User: A phenylalanine juts from a helix near the C-terminus of my target, a HotDog ACOT-type domain-containing protein from Bacillota.

Target: MVTEPNHSNIFGNVHGGELMRLMDNIAGIAAAKHAKGMVVTARVDELEFHRAVKIGELVTCVGQLAYVGKASMQVLVTVSVLDVHSAKDPEVALTAFFTMVHLEDQKPAMVEPLIPKNGAEEFLYNLGKQKYEEIKQKKQNNVKK

Starting minibinder: MRRRFRVVVVRLPDGLYLVYIPPDDDDPEEPNVVQLSVFEPGSEELVEEAARRAEEVADRVRRLTREFVERYFRRR

Folding the sequences together gives this model.
Amino acid sequence: MVTEPNHSNIFGNVHGGELMRLMDNIAGIAAAKHAKGMVVTARVDELEFHRAVKIGELVTCVGQLAYVGKASMQVLVTVSVLDVHSAKDPEVALTAFFTMVHLEDQKPAMVEPLIPKNGAEEFLYNLGKQKYEEIKQKKQNNVKK
Amino acid sequence: MRRRFRVVVVRLPDGLYLVYIPPDDDDPEEPNVVQLSVFEPGSEELVEEAARRAEEVADRVRRLTREFVERYFRRR
Repeated sequence: MVTEPNHSNIFGNVHGGELMRLMDNIAGIAAAKHAKGMVVTARVDELEFHRAVKIGELVTCVGQLAYVGKASMQVLVTVSVLDVHSAKDPEVALTAFFTMVHLEDQKPAMVEPLIPKNGAEEFLYNLGKQKYEEIKQKKQNNVKK
Repeated sequence: MRRRFRVVVVRLPDGLYLVYIPPDDDDPEEPNVVQLSVFEPGSEELVEEAARRAEEVADRVRRLTREFVERYFRRR
């Protein structure tokens, strides 16, 4: 009889995949809230590890909807960590851009536009727009004849 | 300000897990931001302390996240 592999804690030092699942869930919540419907993850870009996440740390995940195209959304996800026994401030551990797509009947469907309302939202919007344009340029290069 | 949402404590075979969801994820001033915290306290005595720490830093994490994003991505 073969026992299943023992999966480690979702937030251990060596388990970046479990952190990605948390980040994907947060990106999905942020995107679904805006789309008012089903969303799926199309791609993840610019995954950056700024430090390791240690077992026993408090893990806080923040998802920021940055940019909206027709059916696609860019969500910037940031993970911060804190030792609960320390007086130090939280530290950013991971960042990544998630491209989420709204679906209706298993096909891409339009979402409401995102209109930035302040300077911080405008900065995020321009950042997400840059990611959208980079993805679009790669598609044009791949289709080049 | 009083928090409406809260800590959910989940007991699994390998330990206790705290999931903290800050109040007001539908905040009209930040409708495009969602946040949650997760912690494995290791013992029931630490659950309230972990929840207090999560609540204590929740607003600060949002500020630090905005500041980090602007500084890190502007300089790249």

Model: That is target F123, which meets the binder's second helix, while the binder's third strand pairs with a target strand. All structures and outcomes here come from computation, not from an assay. Each candidate is compared with the template, the best design so far.

User: I'm worried R2->P/T65->V might wreck binding. Should I be?

Model: Yes, binding is predicted to worsen sharply. Binder loop position 2 has no steady target contact either way. In the first helix, valine lacks threonine's hydroxyl but still rests against target V62 and T78. These contacts don't reveal which swap is responsible.

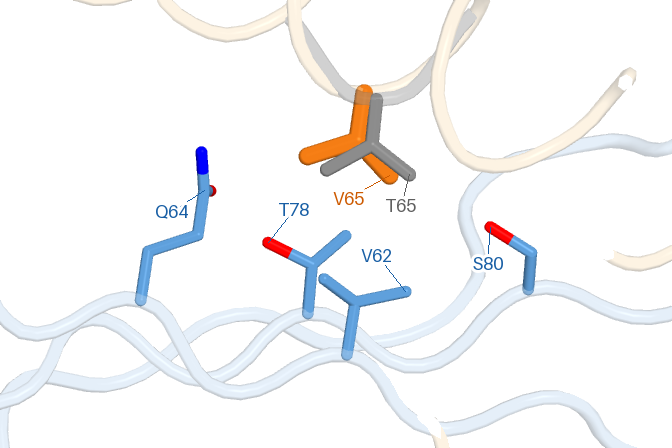
T65->V beside target V62 and T78, with the old side chain gray, the new one orange and target residues blue. Each close-up shows one of several predicted models, with close polar atoms joined by dashes; the text counts only contacts that most of the models share.

User: Pick the word for binding with F39->Y: stronger or weaker?

Model: Neither; it is predicted to be about equal, so the template stays. On the third strand, either ring lies against target G56, E57, L58 and V84. This pose apparently accommodates the added hydroxyl.

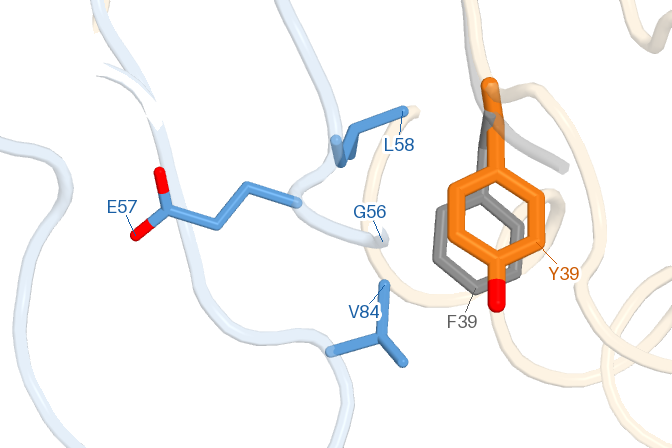
F39->Y beside target G56, E57, L58 and V84.

User: Predict the outcome of T65->V/F73->L on complex formation.

Model: It is predicted to be strongly disfavoured. Second-helix L73 keeps target F123 and L127 but loses L76 and F97, while binder V65 keeps threonine's partners. Both candidates carrying T65->V fare badly, which casts suspicion on that swap without isolating it.

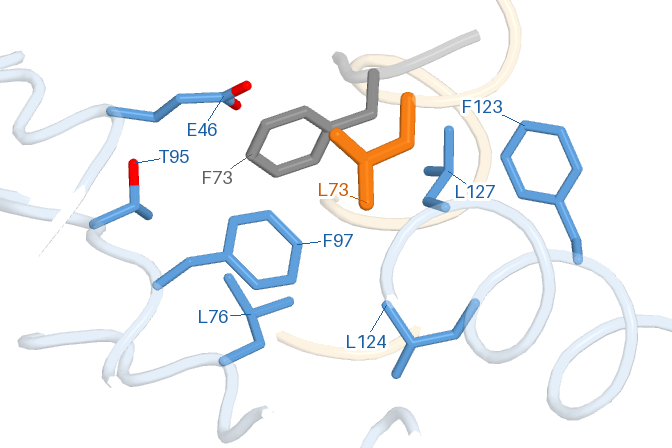
F73->L among target L76, F97, F123 and L127.

User: Briefly, what is the expected effect of V69->P/F73->L?

Model: It is expected to enhance binding, and both swaps enter the template. Binder V69 touched target L76 and F123; proline meets A120, F123 and L124. Binder position 73 keeps target L76 and trades F97, F123 and L127 for T78. Elsewhere, binder E29 gains a salt bridge to target K117. Proline often suits a helix's start and may reseat this one, though neither swap earns sole credit.

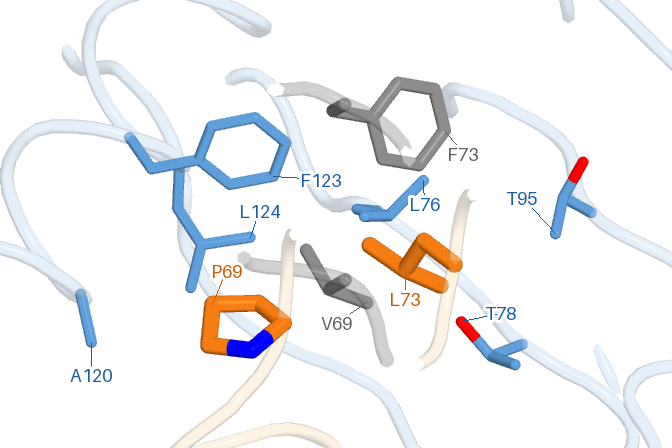
V69->P/F73->L near target L76, T78, A120, F123 and L124, with the old binder laid onto the new pose.

User: Evaluate R53->N/R60->H against the template.

Model: It probably underperforms by a wide margin. On the first helix, R53 hydrogen-bonds to the backbone of target V84 and S86, whereas asparagine finds no steady partner. Binder R60 bonds to target K88's backbone and forms a salt bridge with D89; histidine just leans on P90. Arginine's reach and charge seem useful along this target loop.

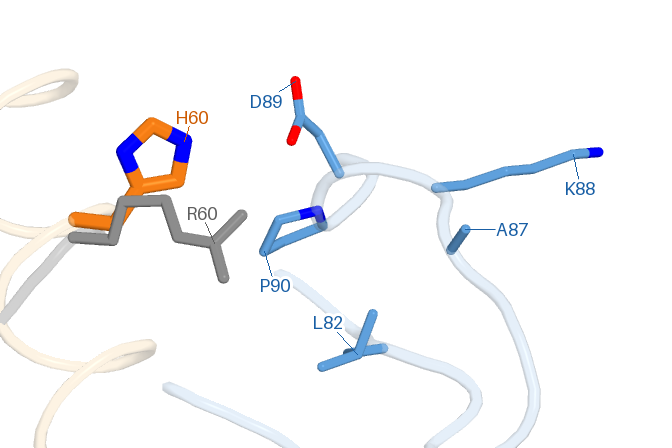
R60->H beside target K88, D89 and P90.

User: Should I worry that V33->A/Y72->H might hurt binding?

Model: Yes, binding is predicted to be much worse. Second-helix Y72 hydrogen-bonds to target S80 and the P90 backbone while covering P90 and V92; histidine keeps none of this. The pose shifts, and binder strand position 33 moves from target V62 to Q64. Either smaller side chain could be responsible.

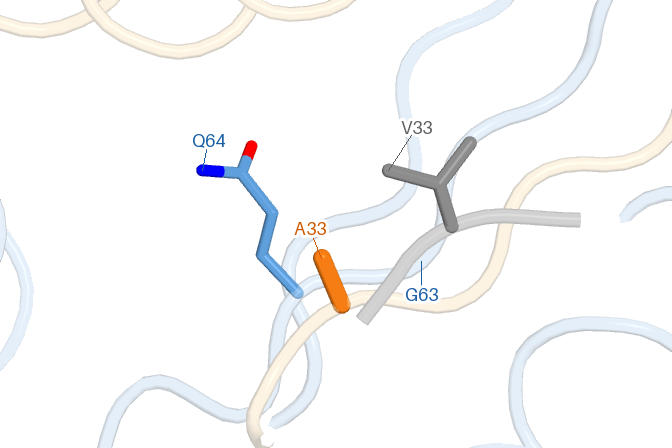
V33->A near target G63 and Q64, with the old binder laid onto the new pose.

User: And F39->Y on the current template: stronger or weaker?

Model: Much weaker, by prediction. Here binder F39 touches target G56 and V84, and tyrosine keeps only G56. Binder A50 also loses target V84. The same swap was neutral earlier, so tolerance for the hydroxyl seems to depend on how the binder sits.

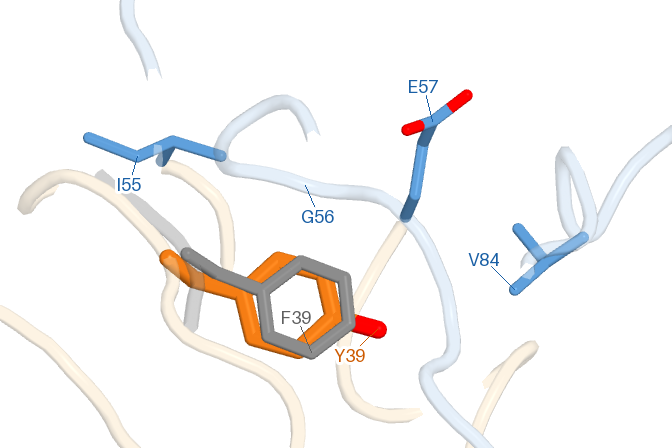
F39->Y beside target I55, G56, E57 and V84.

User: What does E29->S/F39->L do to complex formation?

Model: It is predicted to be heavily disfavoured. The swaps remove the binder loop's charge facing target K117 and the aromatic ring against target G56 and V84. No reliable arrangement emerges, so the new contacts are unknown.

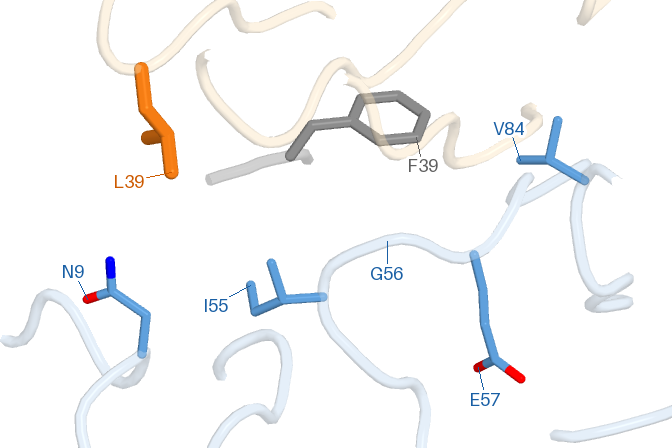
F39->L near target G56 and V84, with the variant laid onto the earlier design's pose.

User: What effect should I expect from L46->E/L73->F?

Model: Expect greatly diminished binding. First-helix L46 rests on target V84 and H85, while glutamate only grazes H85; a charge may suit that patch poorly. The restored binder F73 leaves target L76 and T78 for F97, F123 and L127. The whole pose shifts too, blurring each swap's part.

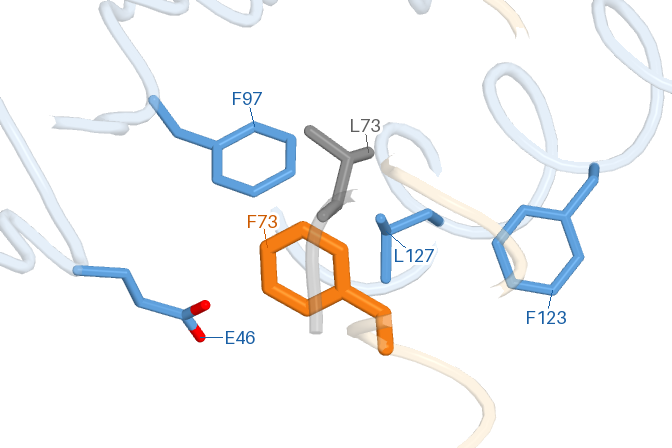
L73->F near target F97, F123 and L127, with the old binder laid onto the new pose.

User: How does E70->R compare with the template?

Model: It probably underperforms. Both side chains reach from the second helix to target F123. The charge reverses, but the contacts don't explain the decline.

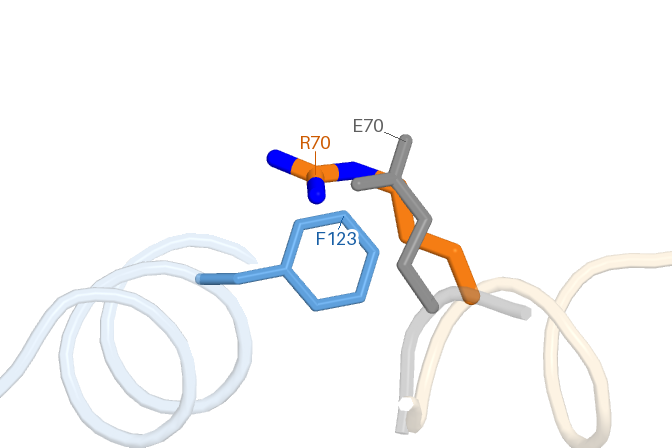
E70->R beside target F123.

User: I'm worried about S37->D/E70->D. Should I be?

Model: Yes, predicted binding falls steeply. Third-strand S37 hydrogen-bonds to the backbone of target E57 and V59, and aspartate cannot donate such bonds as a hydroxyl can. Binder D70 also has less reach toward target F123. Both explanations are tentative, since this candidate cannot be placed with confidence.

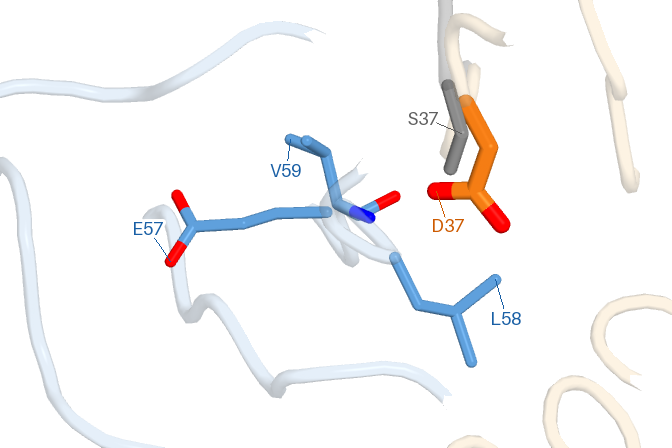
S37->D near target E57, L58 and V59, with the variant laid onto the earlier design's pose.

User: Stronger or weaker with E40->Q/L73->K?

Model: Far weaker, as modelled. Binder loop position 40 brushes target I55 either way. Lysine gives up leucine's contacts with target L76 and T78, and binder Y72 loses its hold on target P90. A charge plausibly fits this largely nonpolar patch badly, though that swap isn't tested alone.

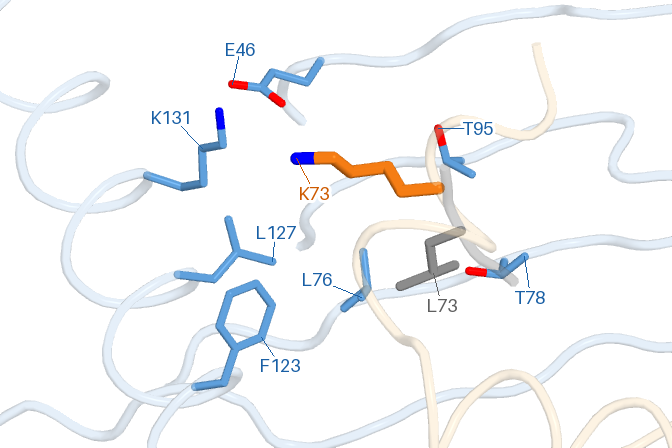
L73->K near target L76, T78 and F123.

User: Predict how E40->Q/A58->D affects complex formation.

Model: It is predicted to be strongly disfavoured. First-helix A58 lightly touches target T60, while aspartate has no steady contact. Binder Q40 skims target V14, G56 and E57 as well as I55. The pose shifts and the salt bridge to target K117 goes, perhaps because aspartate is awkward in alanine's small space.

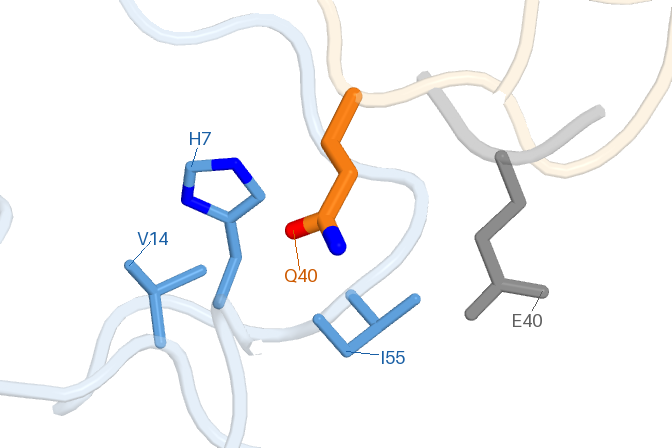
E40->Q near target V14 and I55, with the old binder laid onto the new pose.

User: In short, what is the expected effect of L16->R?

Model: It is expected to enhance binding, and it joins the template. On the second strand, leucine has no steady target contact, and arginine only just reaches target V14. Binder P23 gains target I29 and binder V34 gains target C61, while some other contacts lapse. The benefit may be indirect, as so light a touch hardly explains it.

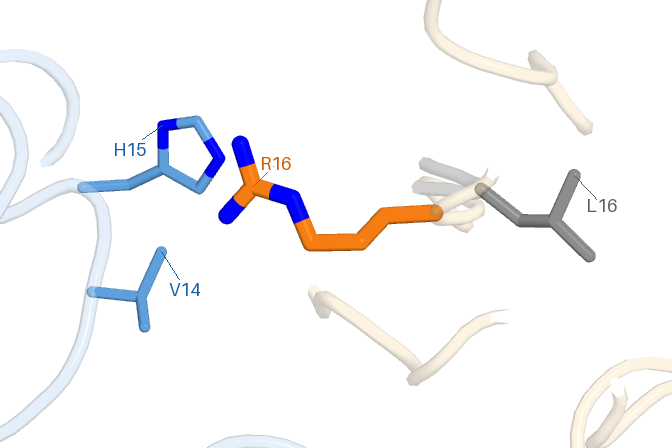
L16->R beside target V14 and H15.

User: Evaluate E40->L against this template.

Model: It probably falls far short. Binder E40 lies against target I55, whereas leucine meets target F11 in a shifted pose. The bridge to target K117 disappears, and binder N32 pairs with target L65, as it did at the start. The new hydrophobic contact may encourage a different strand alignment.

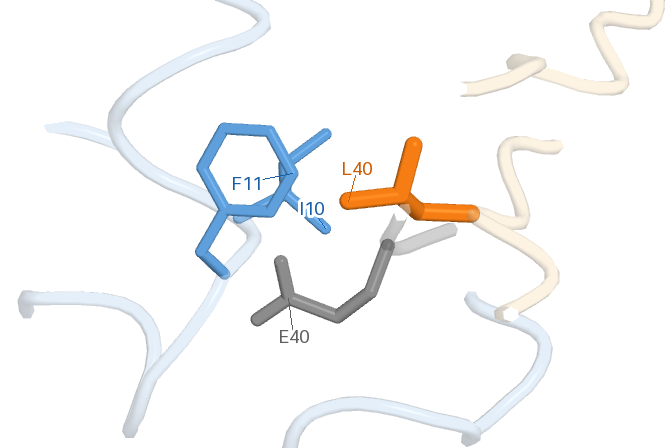
E40->L near target I10 and F11, with the old binder laid onto the new pose.

User: Might V33->A alone wreck binding?

Model: Yes, binding is predicted to worsen greatly. Either strand residue only grazes target I26, T60, C61 and V62, though binder E30 loses its backbone hydrogen bond to target K33. The contacts explain little; valine's greater preference for strands may matter.

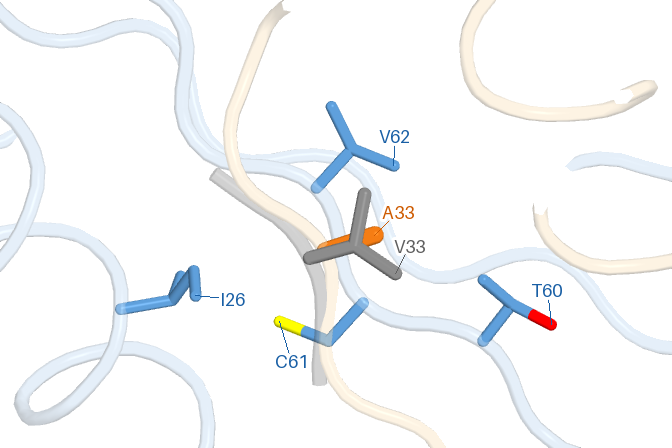
V33->A beside target I26, T60, C61 and V62.

User: Pick the word for F39->Y/E70->R: stronger or weaker?

Model: Weaker, by a large predicted margin. Binder Y39 stays on target G56 and adds a hydrogen bond to its backbone, but loses V84. Binder R70 still touches target F123. Each swap has already fared worse alone on the preceding template, and the new bond apparently cannot compensate.

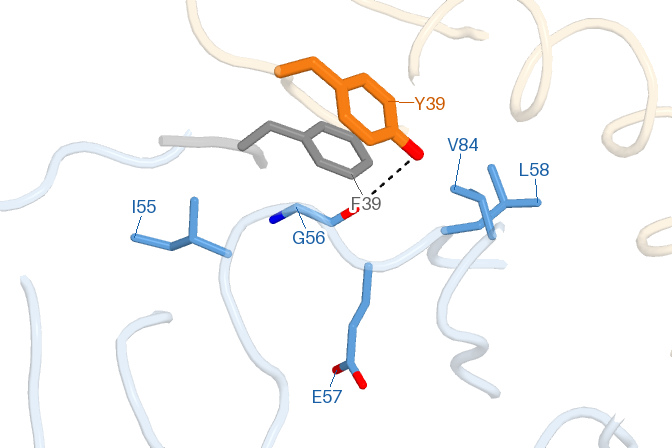
F39->Y beside target G56, L58 and V84.

User: Which design is best overall?

Model: The one carrying L16->R/V69->P/F73->L, predicted to bind far better than the start, with a confidently modelled interface.

Its sequence: MRRRFRVVVVRLPDGRYLVYIPPDDDDPEEPNVVQLSVFEPGSEELVEEAARRAEEVADRVRRLTREFPERYLRRR

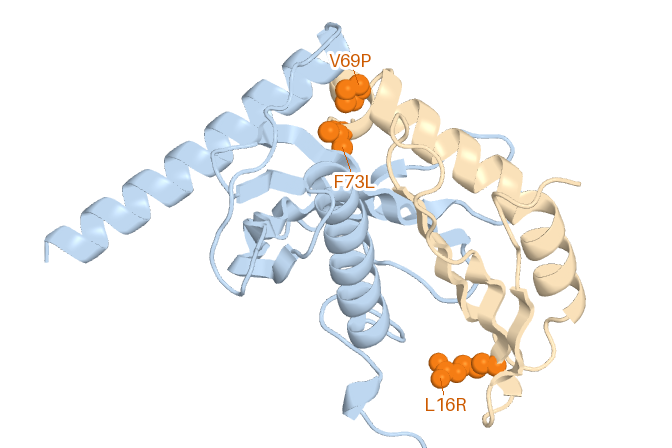
The final complex, target pale blue and binder pale orange, with the side chains from L16->R/V69->P/F73->L as orange spheres.

User: What does this target want from a binder?

Model: The predictions favour a paired strand, with binder N32, V34, L36 and V38 bonding backbone to backbone with target G63, C61, V59 and G56. Along that stretch they favour valine at 33, phenylalanine at 39 against target V84, glutamate at 40, and probably serine at 37.

On the binder's helices, the evidence comes mostly from paired swaps. It points to nonpolar L46, long arginines at 53 and 60 for the target's V84 to D89 loop, threonine at 65, and a hydrogen-bonding tyrosine at 72. Binder P69 together with L73 suits the nonpolar surface around target F123, and arginine is favoured at the binder's peripheral position 16.

The predictions argue against trimming position 33, adding a hydroxyl at 39 in this pose, placing leucine at 40 or arginine at 70, and, less certainly, introducing charges at 46, 58 or 73.